Designing a minibinder against PSMG3

The target is PSMG3 from Flustrina, possibly a single domain of the protein: MPEHSEPIQKCVVVNAIPTNLLCQEFEDKYLMIVTQHRKLGTLTLVTEDAALPHSDNVKTYTMQVVLGADNEVTQVIARQFAQTCKVKKPVLVASALKDSSREVVKLICAELDQLQHAESAVSS

The starting binder has 82 residues: SPIEELERAIRRTLQLLRDGPSVDDQIISMIVEYIAEFFKENDIPEEEKHAIFDRMEEVVREERPSMVEIFREMRREYFASQ

Folding the sequences together gives this model.
């Protein structure tokens, strides 16, 4: 049996910057690529933490930089992209942005949500 | 050591992406870019760069042998751009 689905991808222009988006589900993880450089930039693993007994539905995430710059901005951006993910799996985020402003990140998250929603709407 | 840390990061990257061949060029491009940044940050002399690339090519061969030719191509492009 195949161990992964076909990737879904598109290129969109965000604030005049061509932005490539790719999502691909694997058996044990989800891959998400967001790049404005034809490069993958920083690779971050984002995992939703296990819920504590009797907790108040607070979701927390662990970010681990696998390759690339280990800074807080990159990790926050990776978490925001990973939160658009529709499946409950660790998310491997590759990101390389020329413009990491809040406005750009929000627009990219909307595009990621649309891309992944279109995949779930297309059956067979 | 910095070289050992570089090797570990590249190996873990290749291991995490082992089942995703559809992005092979993108993975290797990221790895070569990271190696290039390592050279700049550590002031690596030109003659040592080839040895470091040889070592990282061996990691690629061990973890993702199908990517070795892509790695060699991007390695050649790195030196051509110097």
């Amino acid at each position: 049996m195949p161990e992964h689905s076909e990737p879904i991808q598109k290129c969109v222009v965000v604030n005049a910057i061509p932005t490539n988006l790719l999502c691909q589900e694997f058996e044990d993880k989800y891959l998400m690529i967001v790049t404005q450089h034809r490069k993958l930039g920083t690779l971050t693993l984002v995992t939703e933490d296990a819920a504590l007994p009797h907790s108040d539905n607070v979701k927390t995430y662990t970010m681990q930089v696998v390759l690339g710059a280990d800074n807080e901005v990159t990790q926050v951006i990776a978490r925001q992209f990973a939160q658009t993910c529709k499946v409950k799996k660790p998310v491997l985020v590759a990101s390389a942005l020329k413009d990491s402003s809040r406005e750009v990140v929000k627009l990219i998250c909307a595009e990621l949500d649309q891309l992944q929603h279109a995949e779930s709407a297309v059956s067979s | 050591s910095p070289i050992e840390e570089l090797e570990r990061a590249i190996r873990r990257t290749l291991q995490l992406l082992r089942d995703g061949p559809s992005v092979d060029d993108q993975i290797i491009s990221m790895i070569v870019e990271y190696i290039a940044e390592f050279f700049k940050e550590n002031d690596i002399p030109e003659e040592e760069k080839h040895a470091i690339f040889d070592r990282m090519e061996e990691v690629v061969r061990e973890e993702r042998p199908s990517m070795v030719e892509i790695f060699r191509e991007m390695r050649r492009e790195y030196f051509a751009s110097q």

The site is a stretch of target strands bearing hydrophobic residues, including I33, L43, V66, L67 and L92, bordered by loops carrying F26, K29, K39 and L40. The binder meets it with helix 1, helix 2 and the loop between them. Every structure and outcome here is a computed prediction, a plausible guess rather than a measurement. Each round makes swaps in the working design, the best so far, and is judged against it.

Round 1. What does L16W+E33Q+Y34L do to the binder's first two helices? Result: It ranks far lower, with no reliable pose. Binder L16 had rested on target V66 and L92, E33 had formed a salt bridge with target K39, and Y34 had covered target L67 and G68. Tryptophan may be too bulky and glutamine lacks the charge, but the swaps cannot be judged separately.

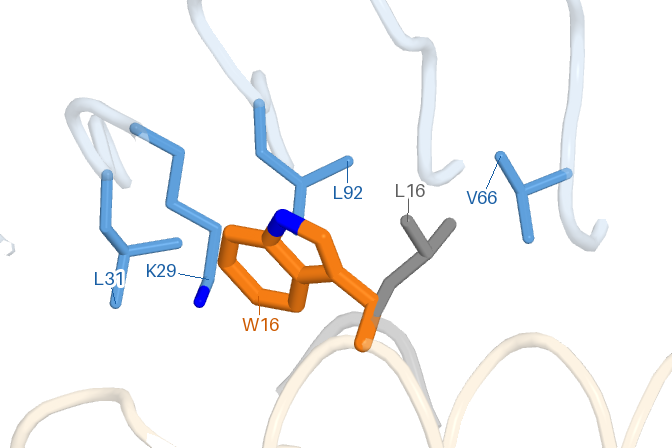
L16W, laid onto the earlier pose near target K29, V66 and L92, with the old side chain gray, the new one orange and target residues blue. The close-ups each come from a single predicted structure, whose polar contacts are dashed; the description keeps to bonds found in a majority of the models.

Round 2. How does R12D+L17A+M30Q fare in the same helices? Result: It is predicted to diminish binding sharply, and its placement is uncertain. Binder R12 had hydrogen-bonded to target Q64, L17 had touched target L92, and M30 had lain against target L40, L43 and L67. Shorter or more polar side chains probably cover this greasy surface poorly.

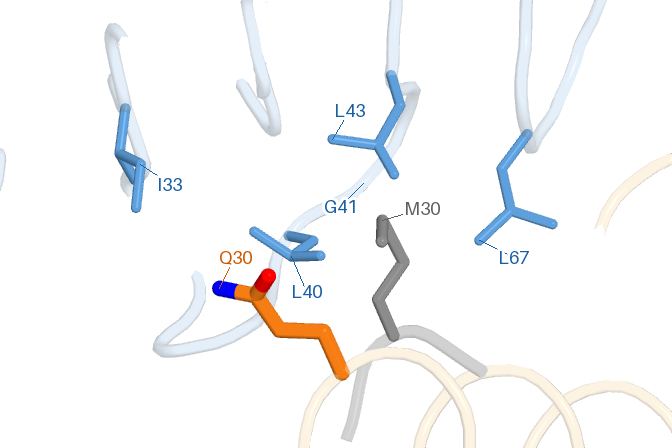
M30Q beside target L40, L43 and L67.

Round 3. What comes of A9S+G20A, in helix 1 and the loop? Result: The pair ranks higher and becomes the working design. Binder S9 only grazes target V66 and L67, as alanine did, but A20 now presses on target F26, which glycine hardly reached. Binder L17 also gains target L43, and D19 forms a salt bridge with target K29. A methyl against the aromatic ring is a plausible cause, though neither swap is tested alone.

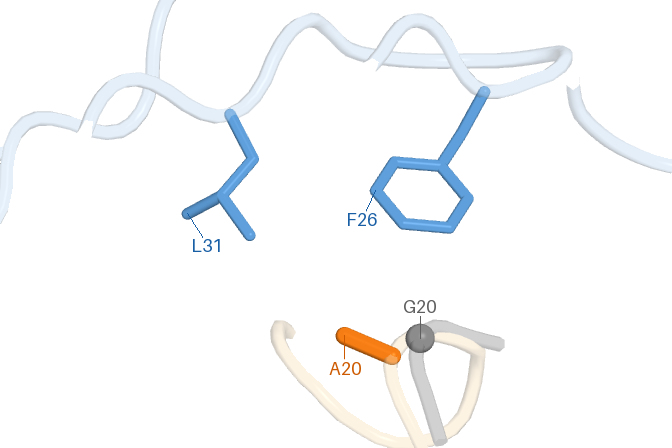
G20A with target F26 and L31.

Round 4. What if that loop position takes a charge, with A20D? Result: The swap is predicted to be deleterious. D20 still touches target F26, but binder D19 loses that ring and L17 loses target L43. D19 also leaves the like-charged target D28, evidently without compensating. A carboxylate probably suits the aromatic neighbor less than a methyl does.

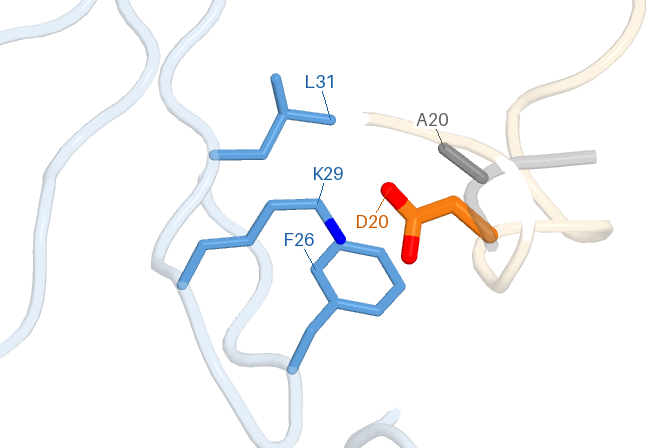
A20D with target F26, K29 and L31.

Round 5. How does R12K+L16A+S22Q, in helix 1 and the loop, compare? Result: It ranks much worse, and no dependable pose emerges. Lysine keeps the charge of binder R12 but may miss its hydrogen bond to target Q64, while alanine offers target V66 and L92 far less surface than leucine. Binder S22 had only brushed target Q24.

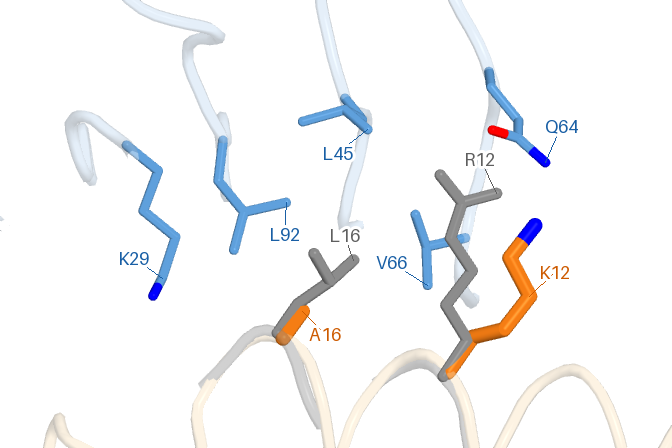
L16A and R12K, laid onto the earlier pose near target Q64, V66 and L92.

Round 6. What happens with T13F+D19H+Y34Q, spread across both helices and the loop? Result: The variant ranks lower, with its position on the target unresolved. Phenylalanine may crowd target L43 and L67, where binder T13 sat. The other swaps remove the charge that paired with target K29 and the ring that covered target L67 and G68, so any of them could matter.

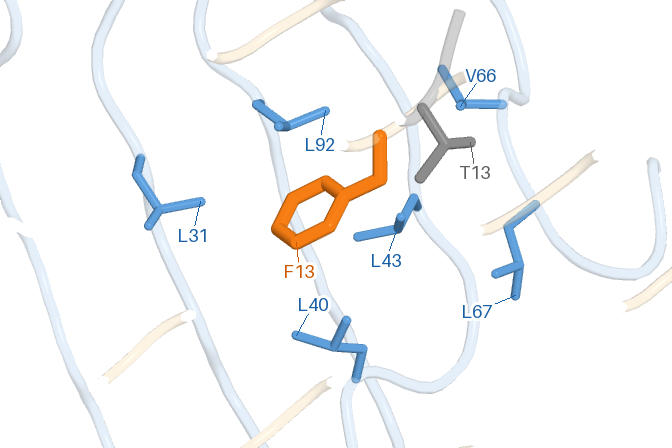
T13F among target L43, V66, L67 and L92.

Round 7. What does S22H do by itself in the loop? Result: It is predicted to boost binding and is carried forward. Serine was by now scarcely touching target Q24, whereas histidine hydrogen-bonds to it. The longer polar side chain seems to span the gap better.

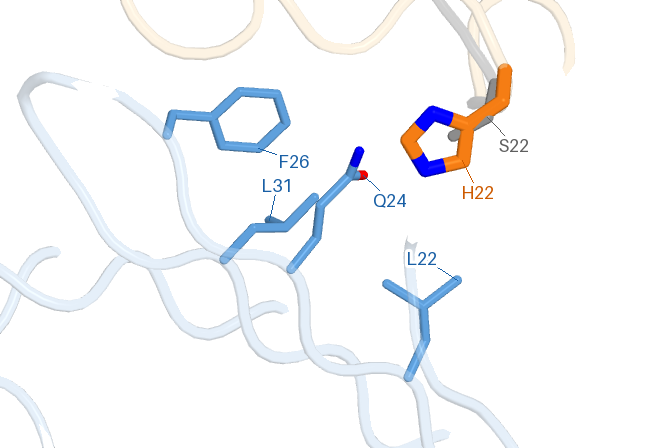
S22H with target L22, Q24 and F26.

Round 8. How does I10M+D19R+I27L, in both helices and the loop, turn out? Result: It ranks far worse. Binder R19 keeps target F26 but cannot pair with the positive target K29. M10 remains marginal at target L67, and L27 loses a faint touch on target L40. The pose shifts, separating binder Q26 from target L40 and M30 from target L67, and breaking the salt bridge from binder E33 to target K39.

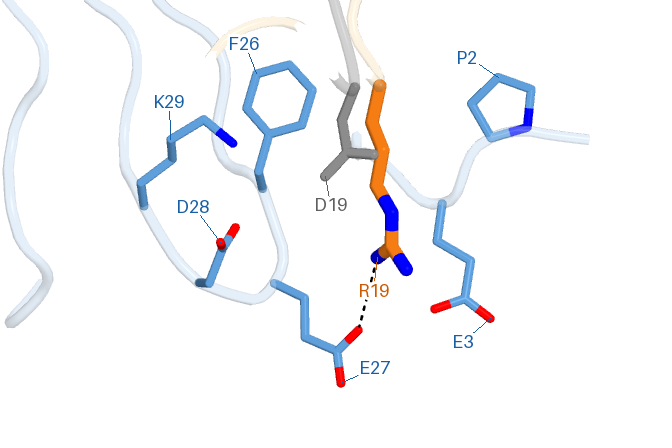
D19R near target F26, D28 and K29.

Round 9. What follows from L17I+Q26K+M30P in the two helices? Result: Predicted binding diminishes greatly. Binder P30 keeps target L40 but gives up L43 and L67, and proline may also distort helix 2. I17 hardly reaches target L92, and binder T13 loses target L43. Binder K26 retains target L40 and I27 now rests there too, but overall the hydrophobic cover looks thinner.

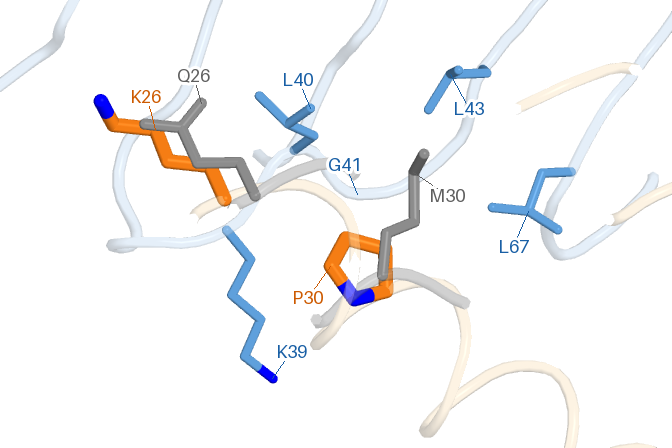
M30P and Q26K near target K39, L40, L43 and L67.

Round 10. What about L6A+S66E+E69P, in helices 1 and 4? Result: The set ranks better and joins the working design. None of these binder positions holds a lasting contact with the target before or after, so the interface does not explain the gain. An effect on the binder's own fold is possible.

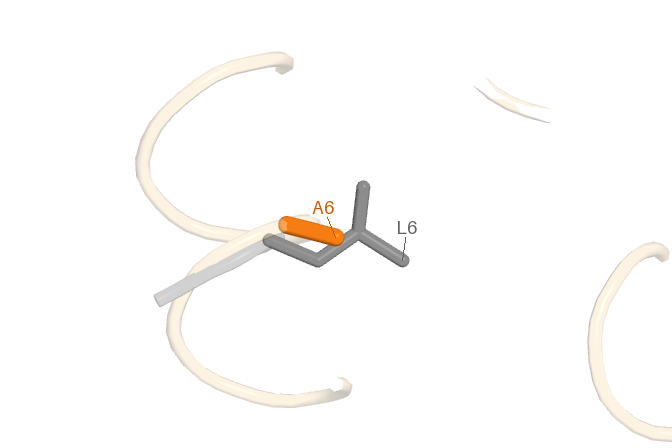
L6A, with no target residue near enough to draw.

Round 11. How does the conservative I10L in helix 1 fare? Result: It is predicted to be deleterious. Both side chains merely skim target L67, so the contacts offer no explanation.

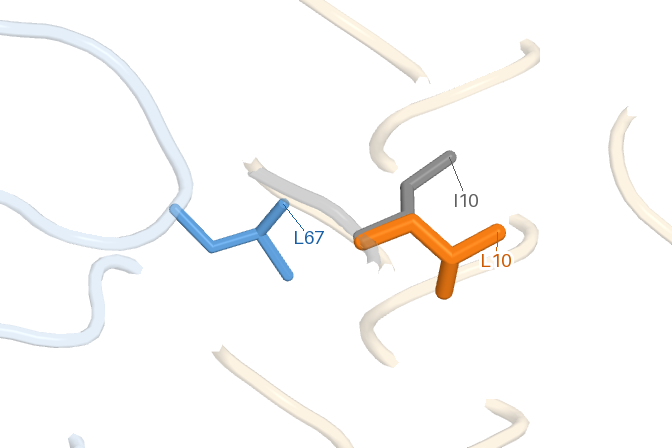
I10L beside target L67.

Round 12. What does S9W+D19V+E33Y bring to the two helices and the loop? Result: It ranks much lower and finds no trustworthy pose. The binder loses the acids that paired with target K29 and K39, and gains a large ring where serine only skirted target V66 and L67. Lost charges or crowding could each contribute.

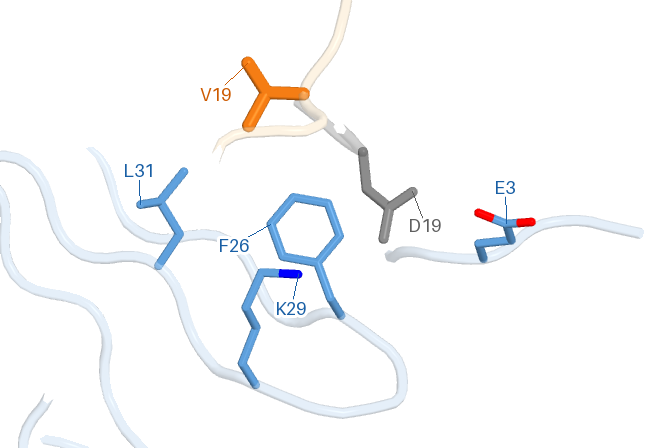
D19V, laid onto the earlier pose near target F26, K29 and L31.

Round 13. Where does L16F+S29D+E33K, in helices 1 and 2, leave the design? Result: A large drop in binding is predicted. Binder F16 keeps leucine's contacts, including a backbone hydrogen bond to target K29, and adds target L45, though binder R12 loses target V66. Binder D29 just brushes target K39, while K33 turns a salt bridge with that lysine into a meeting of like charges. Repulsion is a likely contributor, but it is not isolated.

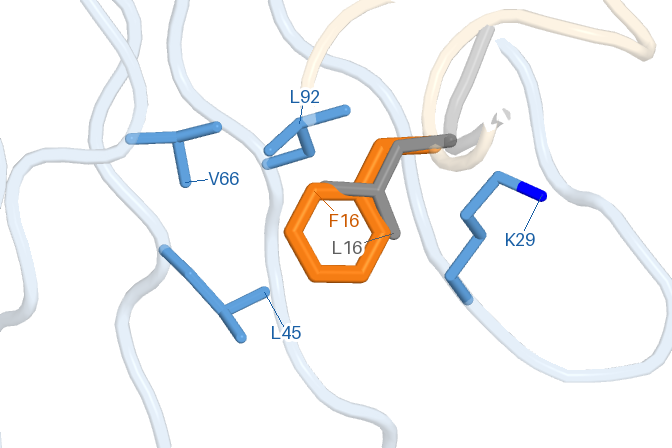
L16F with target K29, L45, V66 and L92.

Round 14. Does K49R in helix 3 change anything? Result: It is predicted to be neutral and is not kept. The charge is preserved, and neither side chain steadily touches the target.

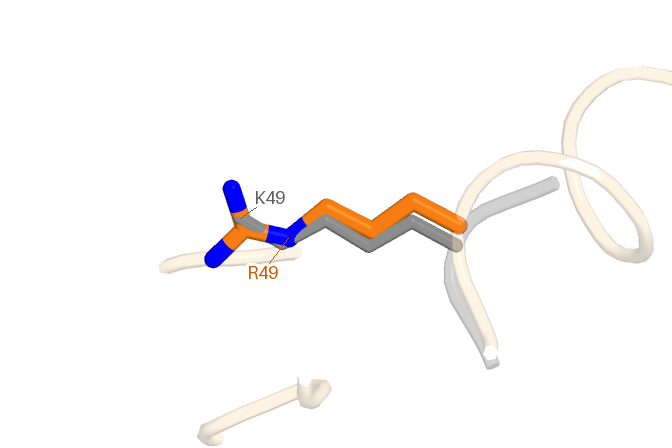
K49R, with no target residue within drawing range.

Round 15. How does L17F+D19N, in helix 1 and the loop, compare? Result: The pair ranks far lower. Binder F17 meets the same target residues that leucine now does, L31, L43 and L92, so its bulk adds no partner. N19 loses the salt bridge to target K29 and most of its contact with target F26, although binder A20 regains that ring. Either ring crowding or the missing acid could be responsible.

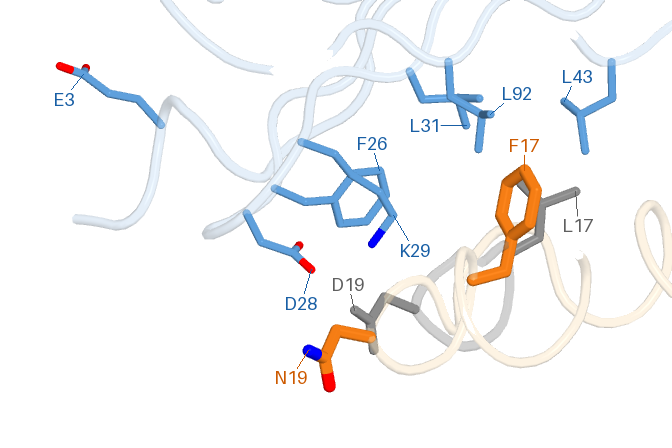
L17F and D19N with target F26, K29, L31, L43 and L92.

Round 16. What comes of Q26L+F39A+M67A, in helices 2 and 4? Result: It is predicted to be beneficial and is adopted. Binder Q26 had only a glancing contact with target L40, whereas leucine settles on target I33, a natural hydrophobic match. Binder A20 gains target F26 and M30 trades target L40 for T42, while T13 loses target L67 and E33 loses its salt bridge. Binder positions 39 and 67 stay off the interface, making leucine the likeliest, though unproven, source of the gain.

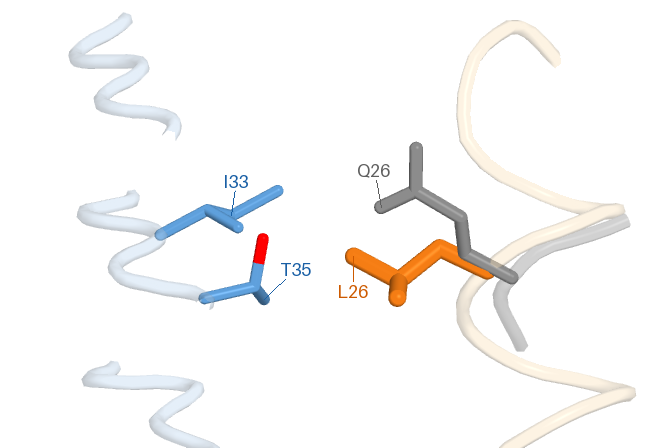
Q26L with target I33 and T35.

The round 16 design is the best overall. It ranks far above the start, has a confidently predicted interface, and carries L6A+A9S+G20A+S22H+Q26L+F39A+S66E+M67A+E69P: SPIEEAERSIRRTLQLLRDAPHVDDLIISMIVEYIAEFAKENDIPEEEKHAIFDRMEEVVREERPEAVPIFREMRREYFASQ

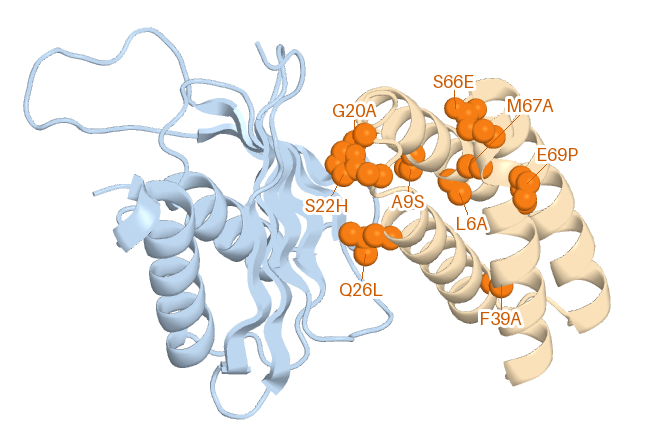
The final complex, with the target pale blue, the binder pale orange and side chains changed from the start as orange spheres.

What does this target want? The predictions favor moderately sized hydrophobic side chains over its strands: binder L16 on target V66 and L92, L17 on target L31 and L92, V23 and L26 on target I33, and M30 on target G41, T42 and L43. Binder T13 and Y34 extend that cover to target L43 and L67, and a small nonpolar residue at binder position 20 suits target F26.

Around the rim they favor polar side chains with reach: binder R12 to target Q64 and H22 to target Q24. Acids at binder positions 19 and 33 are worth keeping, since every variant replacing them ranks lower, although their salt bridges are absent from the final model.

The clearest things to avoid are aspartate at binder position 20 and leucine at 10, each predicted to be deleterious alone. Combined swaps also caution, less firmly, against aromatic bulk at binder positions 9, 13, 16 and 17, alanine at 16 or 17, glutamine or proline at 30, and positive charges facing target K29 or K39.